Editing a nanobody against a bacterial DUF4145 protein

The target was a bacterial DUF4145 domain-containing protein.

Target sequence: MPRALVANTRGYIEKVVDQVNGCYEKGWFDGCAVMMRRLLETLIIECFEKHGIANKIKDTRNGDFLYLSELIGHTLKERAWNLGRNSKRALPILKAVGDQSAHSRRYNAHREDIDKLLPDFRTACQELLYIAGLK

Starting nanobody, numbered sequentially rather than by an antibody scheme: QVQLQESGGGLVQAGGSLRLSCAASGITIDTYDLAWYRQTPGKQRERIAIITNFGVALYVDSVKGRFTISRDDAKNTMYLQMNSLIPEDTAVYYCNLYRDSTFKTEEFWGRGTQVTVSS

The predicted pose of the binder on its target:
Amino acid sequence: MPRALVANTRGYIEKVVDQVNGCYEKGWFDGCAVMMRRLLETLIIECFEKHGIANKIKDTRNGDFLYLSELIGHTLKERAWNLGRNSKRALPILKAVGDQSAHSRRYNAHREDIDKLLPDFRTACQELLYIAGLK
Amino acid sequence: QVQLQESGGGLVQAGGSLRLSCAASGITIDTYDLAWYRQTPGKQRERIAIITNFGVALYVDSVKGRFTISRDDAKNTMYLQMNSLIPEDTAVYYCNLYRDSTFKTEEFWGRGTQVTVSS
């Protein structure tokens, strides 16, 4: 993930990207997949907040943000913005790979699993940053 | 009260097929990732297949091409089609519902169903 894509956006976004890159460089591909998933969750929330529609992604009972499956569902259906076809396809896949890495004791993500995702991950992050008014 | 009920297990000859079902009650499954796990005696429970709420299916290498996970959200049920069974597939199979965010997790388990593959 090029660091320049998130420079001067938000400190916590920059730190998450540093963790994605650090895990990748050290060969910690399960950690990489989990942090990529976390970045997507964060960026989605930023999009809804920027557009004043964050209530669509909150549990009405307690005000907490919804689960990631619901965040992605809302993001794909939202009419306030346009995601490219590749990004729409990539979000569910990126979540699925991150979930597998986070929750399977014997699953180990390989470099190839991450490398297949990186172009679409970068594109999805670029689009979400633009939608959130951060780039 | 959330309950997950597996069915369709049993004894089968090597090369045979079984179809497992997991019916959920007390919850709707449409926003959960659904998974099948299996456990052999003396070993840790292993996730072998997952299907996300968006229909993305992933498998461990040992079952790829032989097993198919599916979901029918209208029936609140998920399935595991198991083909070309081998004795190494003998295990207790559990269904699992899962969803999370950065700060919270929700997970439910079935009671398990035995699958035994004879040589």

Nothing was measured at the bench; every structure and every effect on binding was predicted by a model.

The first mutant changed the binder's Phe54 to Tyr and Leu58 to Met, both in CDR2. Phe54 had rested against target Ser69, Ile72, Gly73, Leu76 and Pro92, and Leu58 against target Ala96 and Gln100. Versus the starting design, the mutant was predicted to bind about equally well. Tyr54 kept target Ile72 and Pro92 and hydrogen-bonded to the Gly73 backbone, while Met58 kept only target Gln100. The new bond may have offset the lost packing. The starting design remained the template, meaning the best design so far, on which each mutant was built.

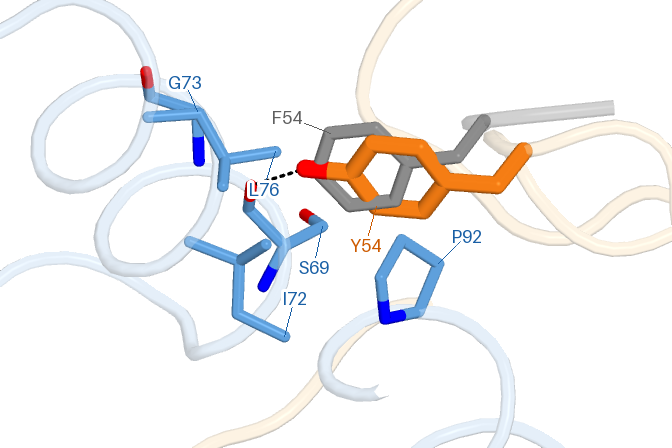
Phe54 to Tyr beside target Ser69, Ile72, Gly73, Leu76 and Pro92, with the old side chain gray, the new one orange and target residues blue. The close-ups each come from a single predicted structure, whose polar contacts are dashed; the text counts only contacts that most of the models share.

In CDR3, Thr105 to Leu replaced a binder residue that only grazed target Tyr67. This mutant's engagement with the target likely faded, and it was set aside. Leu105 settled against target His103, while binder Tyr98 lost its hydrogen bond and packing there. Leucine may have displaced a more useful partner, a cost that new contact between binder Ile50 and target Ala96 apparently did not repay.

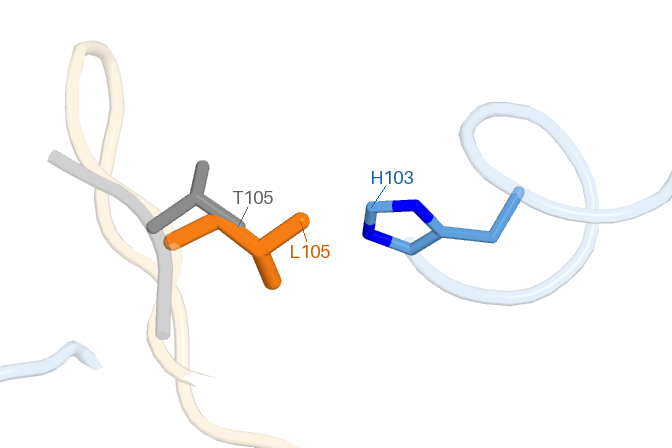
Thr105 to Leu beside target His103.

Lys104 to Arg altered the neighboring CDR3 residue, which hydrogen-bonded to the backbone of target Phe65 and lay against Tyr67. The mutant's predicted affinity was roughly maintained, and the template kept lysine. Arginine made the same contacts, probably because it too carries a positive, hydrogen-donating tip on a long, flexible stalk.

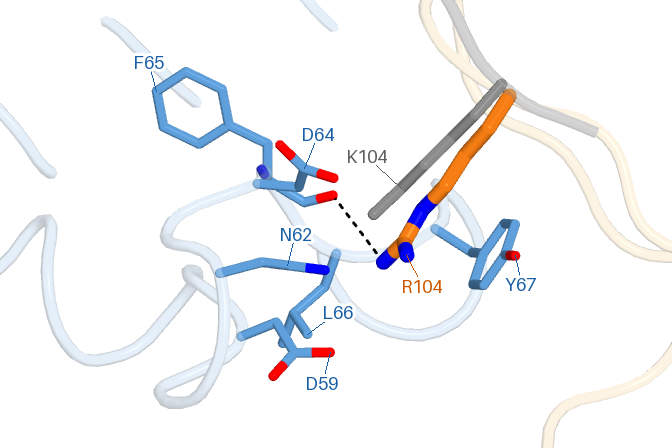
Lys104 to Arg near target Asp64, Phe65, Leu66 and Tyr67.

Lys104 to Thr put a short, branched side chain in place of that same partner of target Phe65 and Tyr67. The short version: likely far worse binding. The model could not place the binder with confidence, so there were no new contacts to interpret. Threonine plausibly lacked the reach and charge that lysine and arginine share.

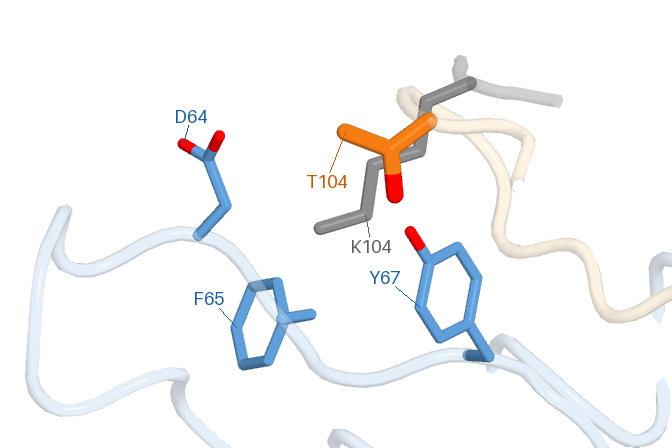
Lys104 to Thr near target Asp64, Phe65 and Tyr67.

The next mutant combined Val56 to Tyr in CDR2 with Lys104 to Trp. The valine had touched target Pro92 and Ala96, and the lysine target Phe65 and Tyr67. Introducing the pair greatly decreased predicted affinity, and the template stood. No reliable arrangement of the complex emerged. Either bulky ring might have fitted poorly, and their effects could not be separated.

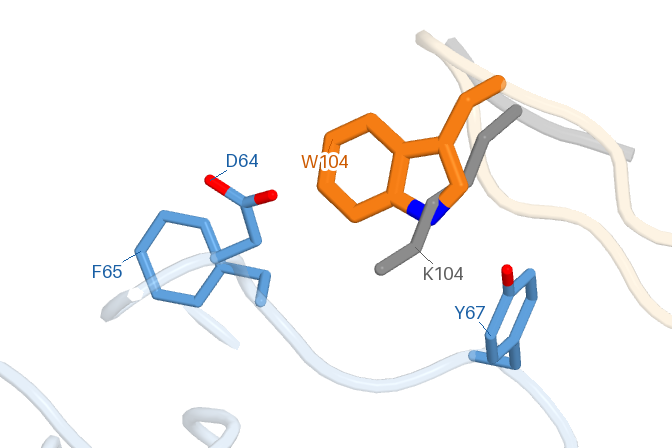
Lys104 to Trp near target Asp64, Phe65 and Tyr67.

Asp100 to Glu lengthened an acidic CDR3 side chain by one carbon. On the target, the aspartate had formed a salt bridge with Arg37, a hydrogen bond with His103 and a backbone-to-backbone bond with Leu68, while sitting near the like-charged Asp99. Versus the template, this mutant was predicted to bind better, and it became the new template. Glu100 kept those interactions and added packing against target His103. Elsewhere, the backbone of binder Arg47 bonded to target Ser104, and binder Ile50 met target Ala96 and Gln100, while binder Tyr98 left target His103 and binder Thr31 left target Glu70. The extra reach may have let the binder settle more comfortably.

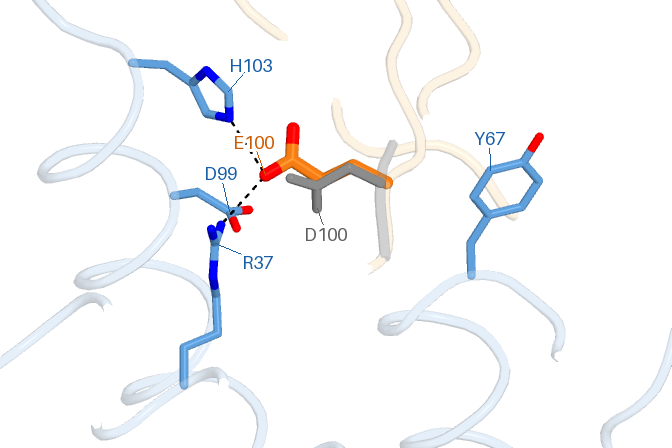
Asp100 to Glu among target Arg37, Tyr67, Asp99 and His103.

Asp33 to Ala, in CDR1, replaced an acid that formed a salt bridge with target Lys95 and lay near target Asp99. The mutant's engagement with the target likely faded sharply, and the edit was dropped. Alanine scarcely reached either residue. Among other shifts, binder Tyr98 moved from target Asp99 back to His103, against which binder Glu100 no longer packed. The salt bridge seemed to be worth more than any relief from repulsion between the acids.

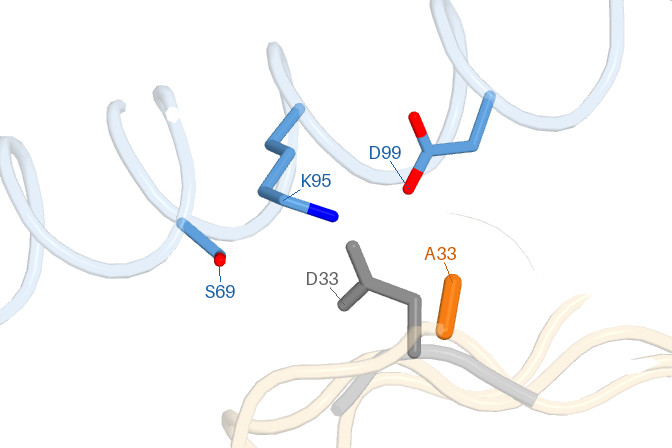
Asp33 to Ala near target Ser69, Lys95 and Asp99.

Asp33 to Ser was then paired with Arg99 to Ser in CDR3. The aspartate had bridged to target Lys95, while the arginine had bridged to target Glu70 and leaned on Tyr67. This mutant's predicted affinity decreased greatly, leaving the template unchanged. The model found no trustworthy placement for it. Removing charged partners from both loops was a plausible cause, though the arginine's share was unknown.

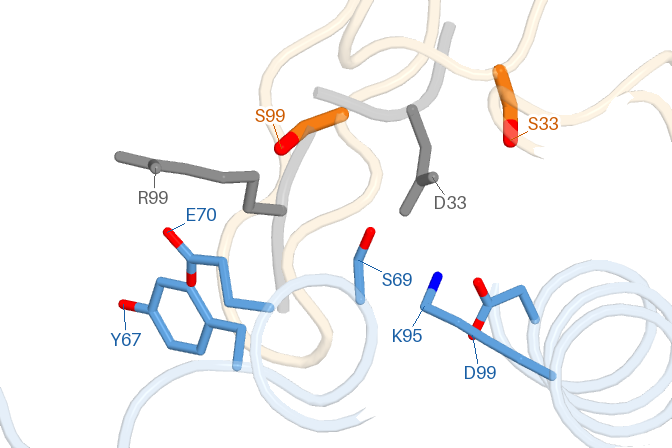
Asp33 to Ser and Arg99 to Ser near target Tyr67, Glu70, Lys95 and Asp99.

Leu58 to Val shortened a CDR2 side chain that, in this template, touched target Ala96, Val97 and Gln100. In short, binding was likely better, and the edit was carried forward. Valine kept those contacts and added target Tyr107. The binder's framework also gained hydrogen bonds, from Gln44, the Arg47 backbone and Asp61 to target Arg105, Gln100 and His110 respectively, while binder Thr31 lost its backbone bond to target Ser69. A more compact residue may have let the framework approach more closely.

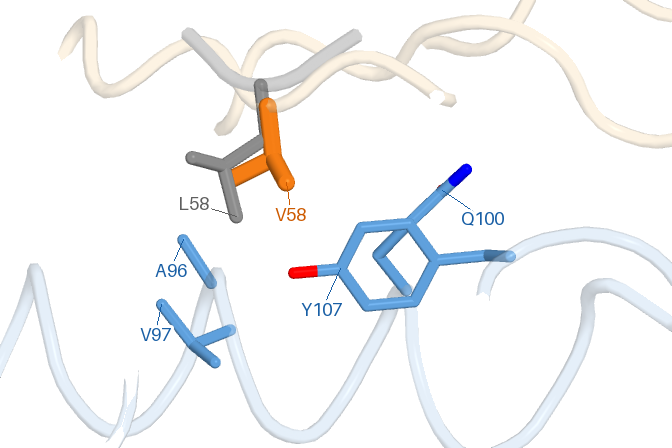
Leu58 to Val beside target Ala96, Val97, Gln100 and Tyr107.

Another mutant joined Thr31 to Ile in CDR1 with Thr102 to Glu in CDR3. Thr31 only brushed target Ser69, whereas Thr102 hydrogen-bonded to target Glu41 through both backbone and side chain. Introducing these edits increased predicted affinity, and both entered the template. Ile31 stayed at the margin. Glu102 kept the backbone bond, packed against target Arg38 and Glu41, and formed a salt bridge with that arginine despite the nearby acid. The bridge was a plausible source of the gain, but neither edit was tested alone.

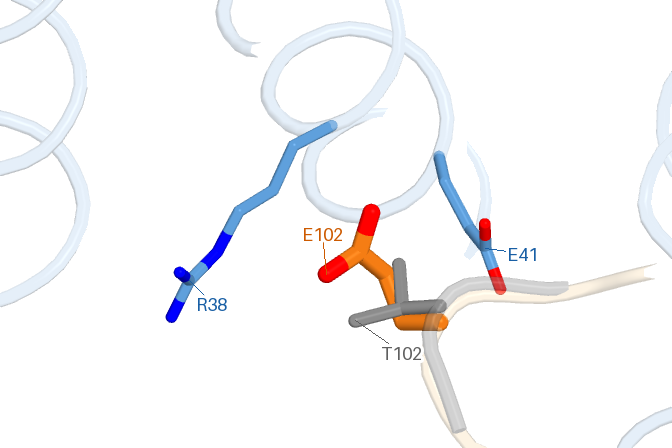
Thr102 to Glu beside target Arg38 and Glu41.

Tyr98 to Ile replaced a CDR3 residue that now lay against target Asp99 and hydrogen-bonded to it. The mutant's modelled engagement with the target faded greatly, so tyrosine stayed. Isoleucine made only glancing contact with target His103. Binder Arg47 lost its backbone bond to target Gln100, and binder Ile50 parted from target Ala96. Tyrosine's long ring and hydroxyl probably helped seat this whole region.

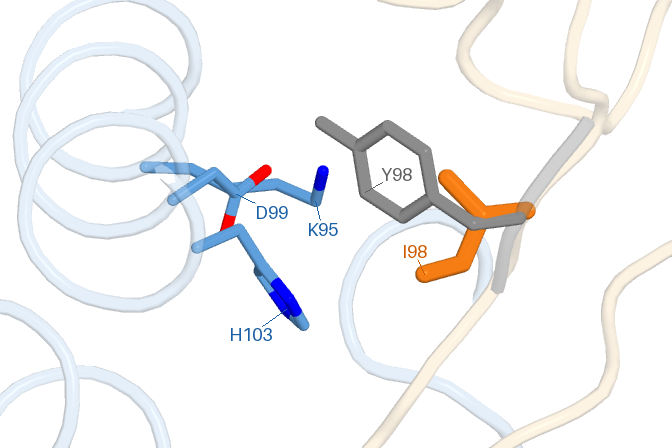
Tyr98 to Ile near target Lys95, Asp99 and His103.

Lys104 to Tyr placed an aromatic ring where the binder's lysine met target Phe65 and Tyr67. The mutant's computed affinity decreased sharply, and it was discarded. Its binding geometry was too uncertain to read. Since tyrosine is large and can donate a hydrogen bond, those properties alone seemed insufficient here, and flexibility or positive charge probably mattered.

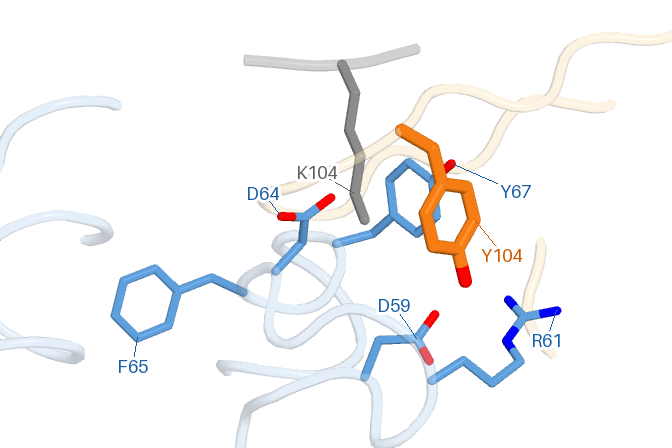
Lys104 to Tyr, laid onto the template's pose, near target Asp64, Phe65 and Tyr67.

Ser101 to Arg enlarged a small CDR3 residue that rested on target Tyr67. The short version: likely much worse binding, so serine was retained. On the target, the arginine bridged to Glu41, bonded to the Phe65 backbone and packed along Phe65, Leu66 and Tyr67. Binder Lys104 also gained a salt bridge with target Asp64. However, binder Glu102 lost its bridge to target Arg38 and its packing against Arg38 and Glu41. That disruption may have outweighed the gains, although the contacts did not fully explain so large a fall.

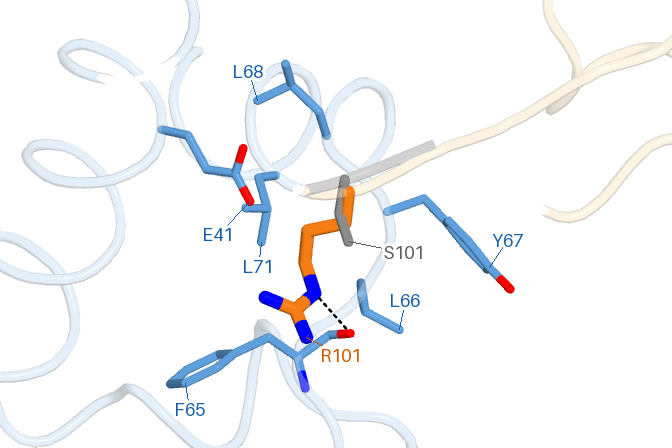
Ser101 to Arg among target Glu41, Phe65, Leu66 and Tyr67.

Glu100 to Gln neutralized the CDR3 acid that engaged target Arg37, Leu68 and His103 and sat close to Asp99. Introducing it left predicted affinity about unchanged, and the template kept glutamate. Glutamine retained the backbone bond to target Leu68, gave up Arg37 and His103, and hydrogen-bonded to Asp99. Turning a repulsion into a hydrogen bond may have balanced those losses.

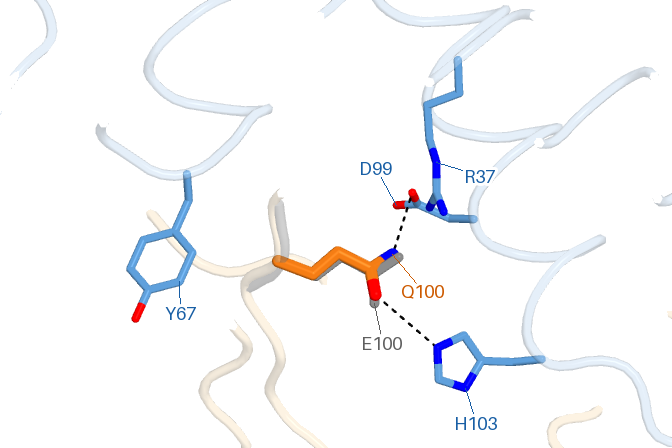
Glu100 to Gln among target Arg37, Tyr67, Asp99 and His103.

Ile31 to Thr was combined with Lys104 to Pro. The binder's isoleucine had skimmed target Ser69, and its lysine had held target Phe65 and Tyr67. Versus the template, the mutant was predicted to bind far worse. It gave no dependable model of the complex. Proline, which lacks lysine's reach and charge and constrains the backbone, was the likelier cause given earlier results at that position, but it was not tested alone.

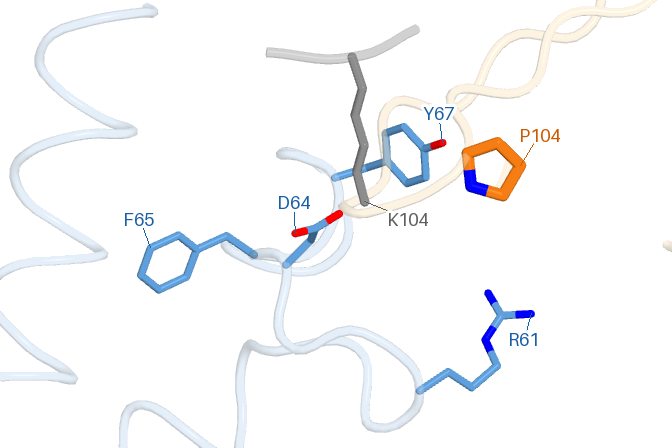
Lys104 to Pro, laid onto the template's pose, near target Asp64, Phe65 and Tyr67.

The best design overall carried Thr31 to Ile, Leu58 to Val, Asp100 to Glu and Thr102 to Glu. It was predicted to bind far better than the starting nanobody, and its interface was modelled with confidence.

Final sequence: QVQLQESGGGLVQAGGSLRLSCAASGITIDIYDLAWYRQTPGKQRERIAIITNFGVAVYVDSVKGRFTISRDDAKNTMYLQMNSLIPEDTAVYYCNLYRESEFKTEEFWGRGTQVTVSS

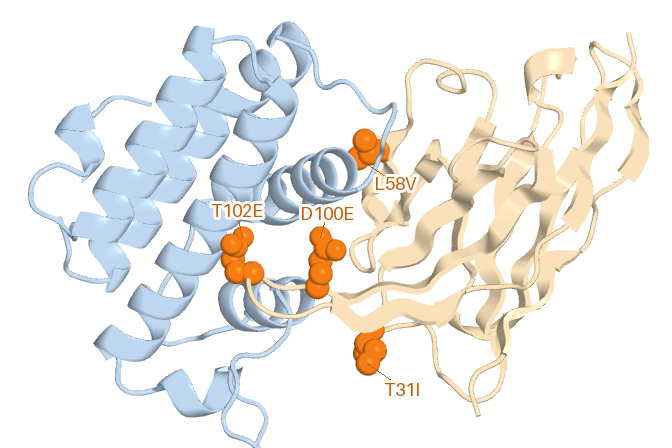
The final complex, with the target pale blue, the binder pale orange and side chains that differ from the start as orange spheres.

The predictions favored a binder anchored through CDR3, with a long, flexible, positive side chain at 104 for target Phe65 and Tyr67, and tyrosine at 98 for target Asp99. At binder position 100, length seemed to matter more than charge, since glutamate outperformed aspartate and glutamine roughly matched glutamate. An acid at 33 facing target Lys95 was strongly favored, and glutamate at 102 facing target Arg38 was favored in company with Ile31. In CDR2, hydrophobic residues covered the target's helices, with compact valine preferred over leucine at 58. The predictions argued against short or aromatic residues at 104, removing the acid at 33, isoleucine at 98, and enlarging 101 to arginine or 105 to leucine, where new contacts came at the expense of existing ones.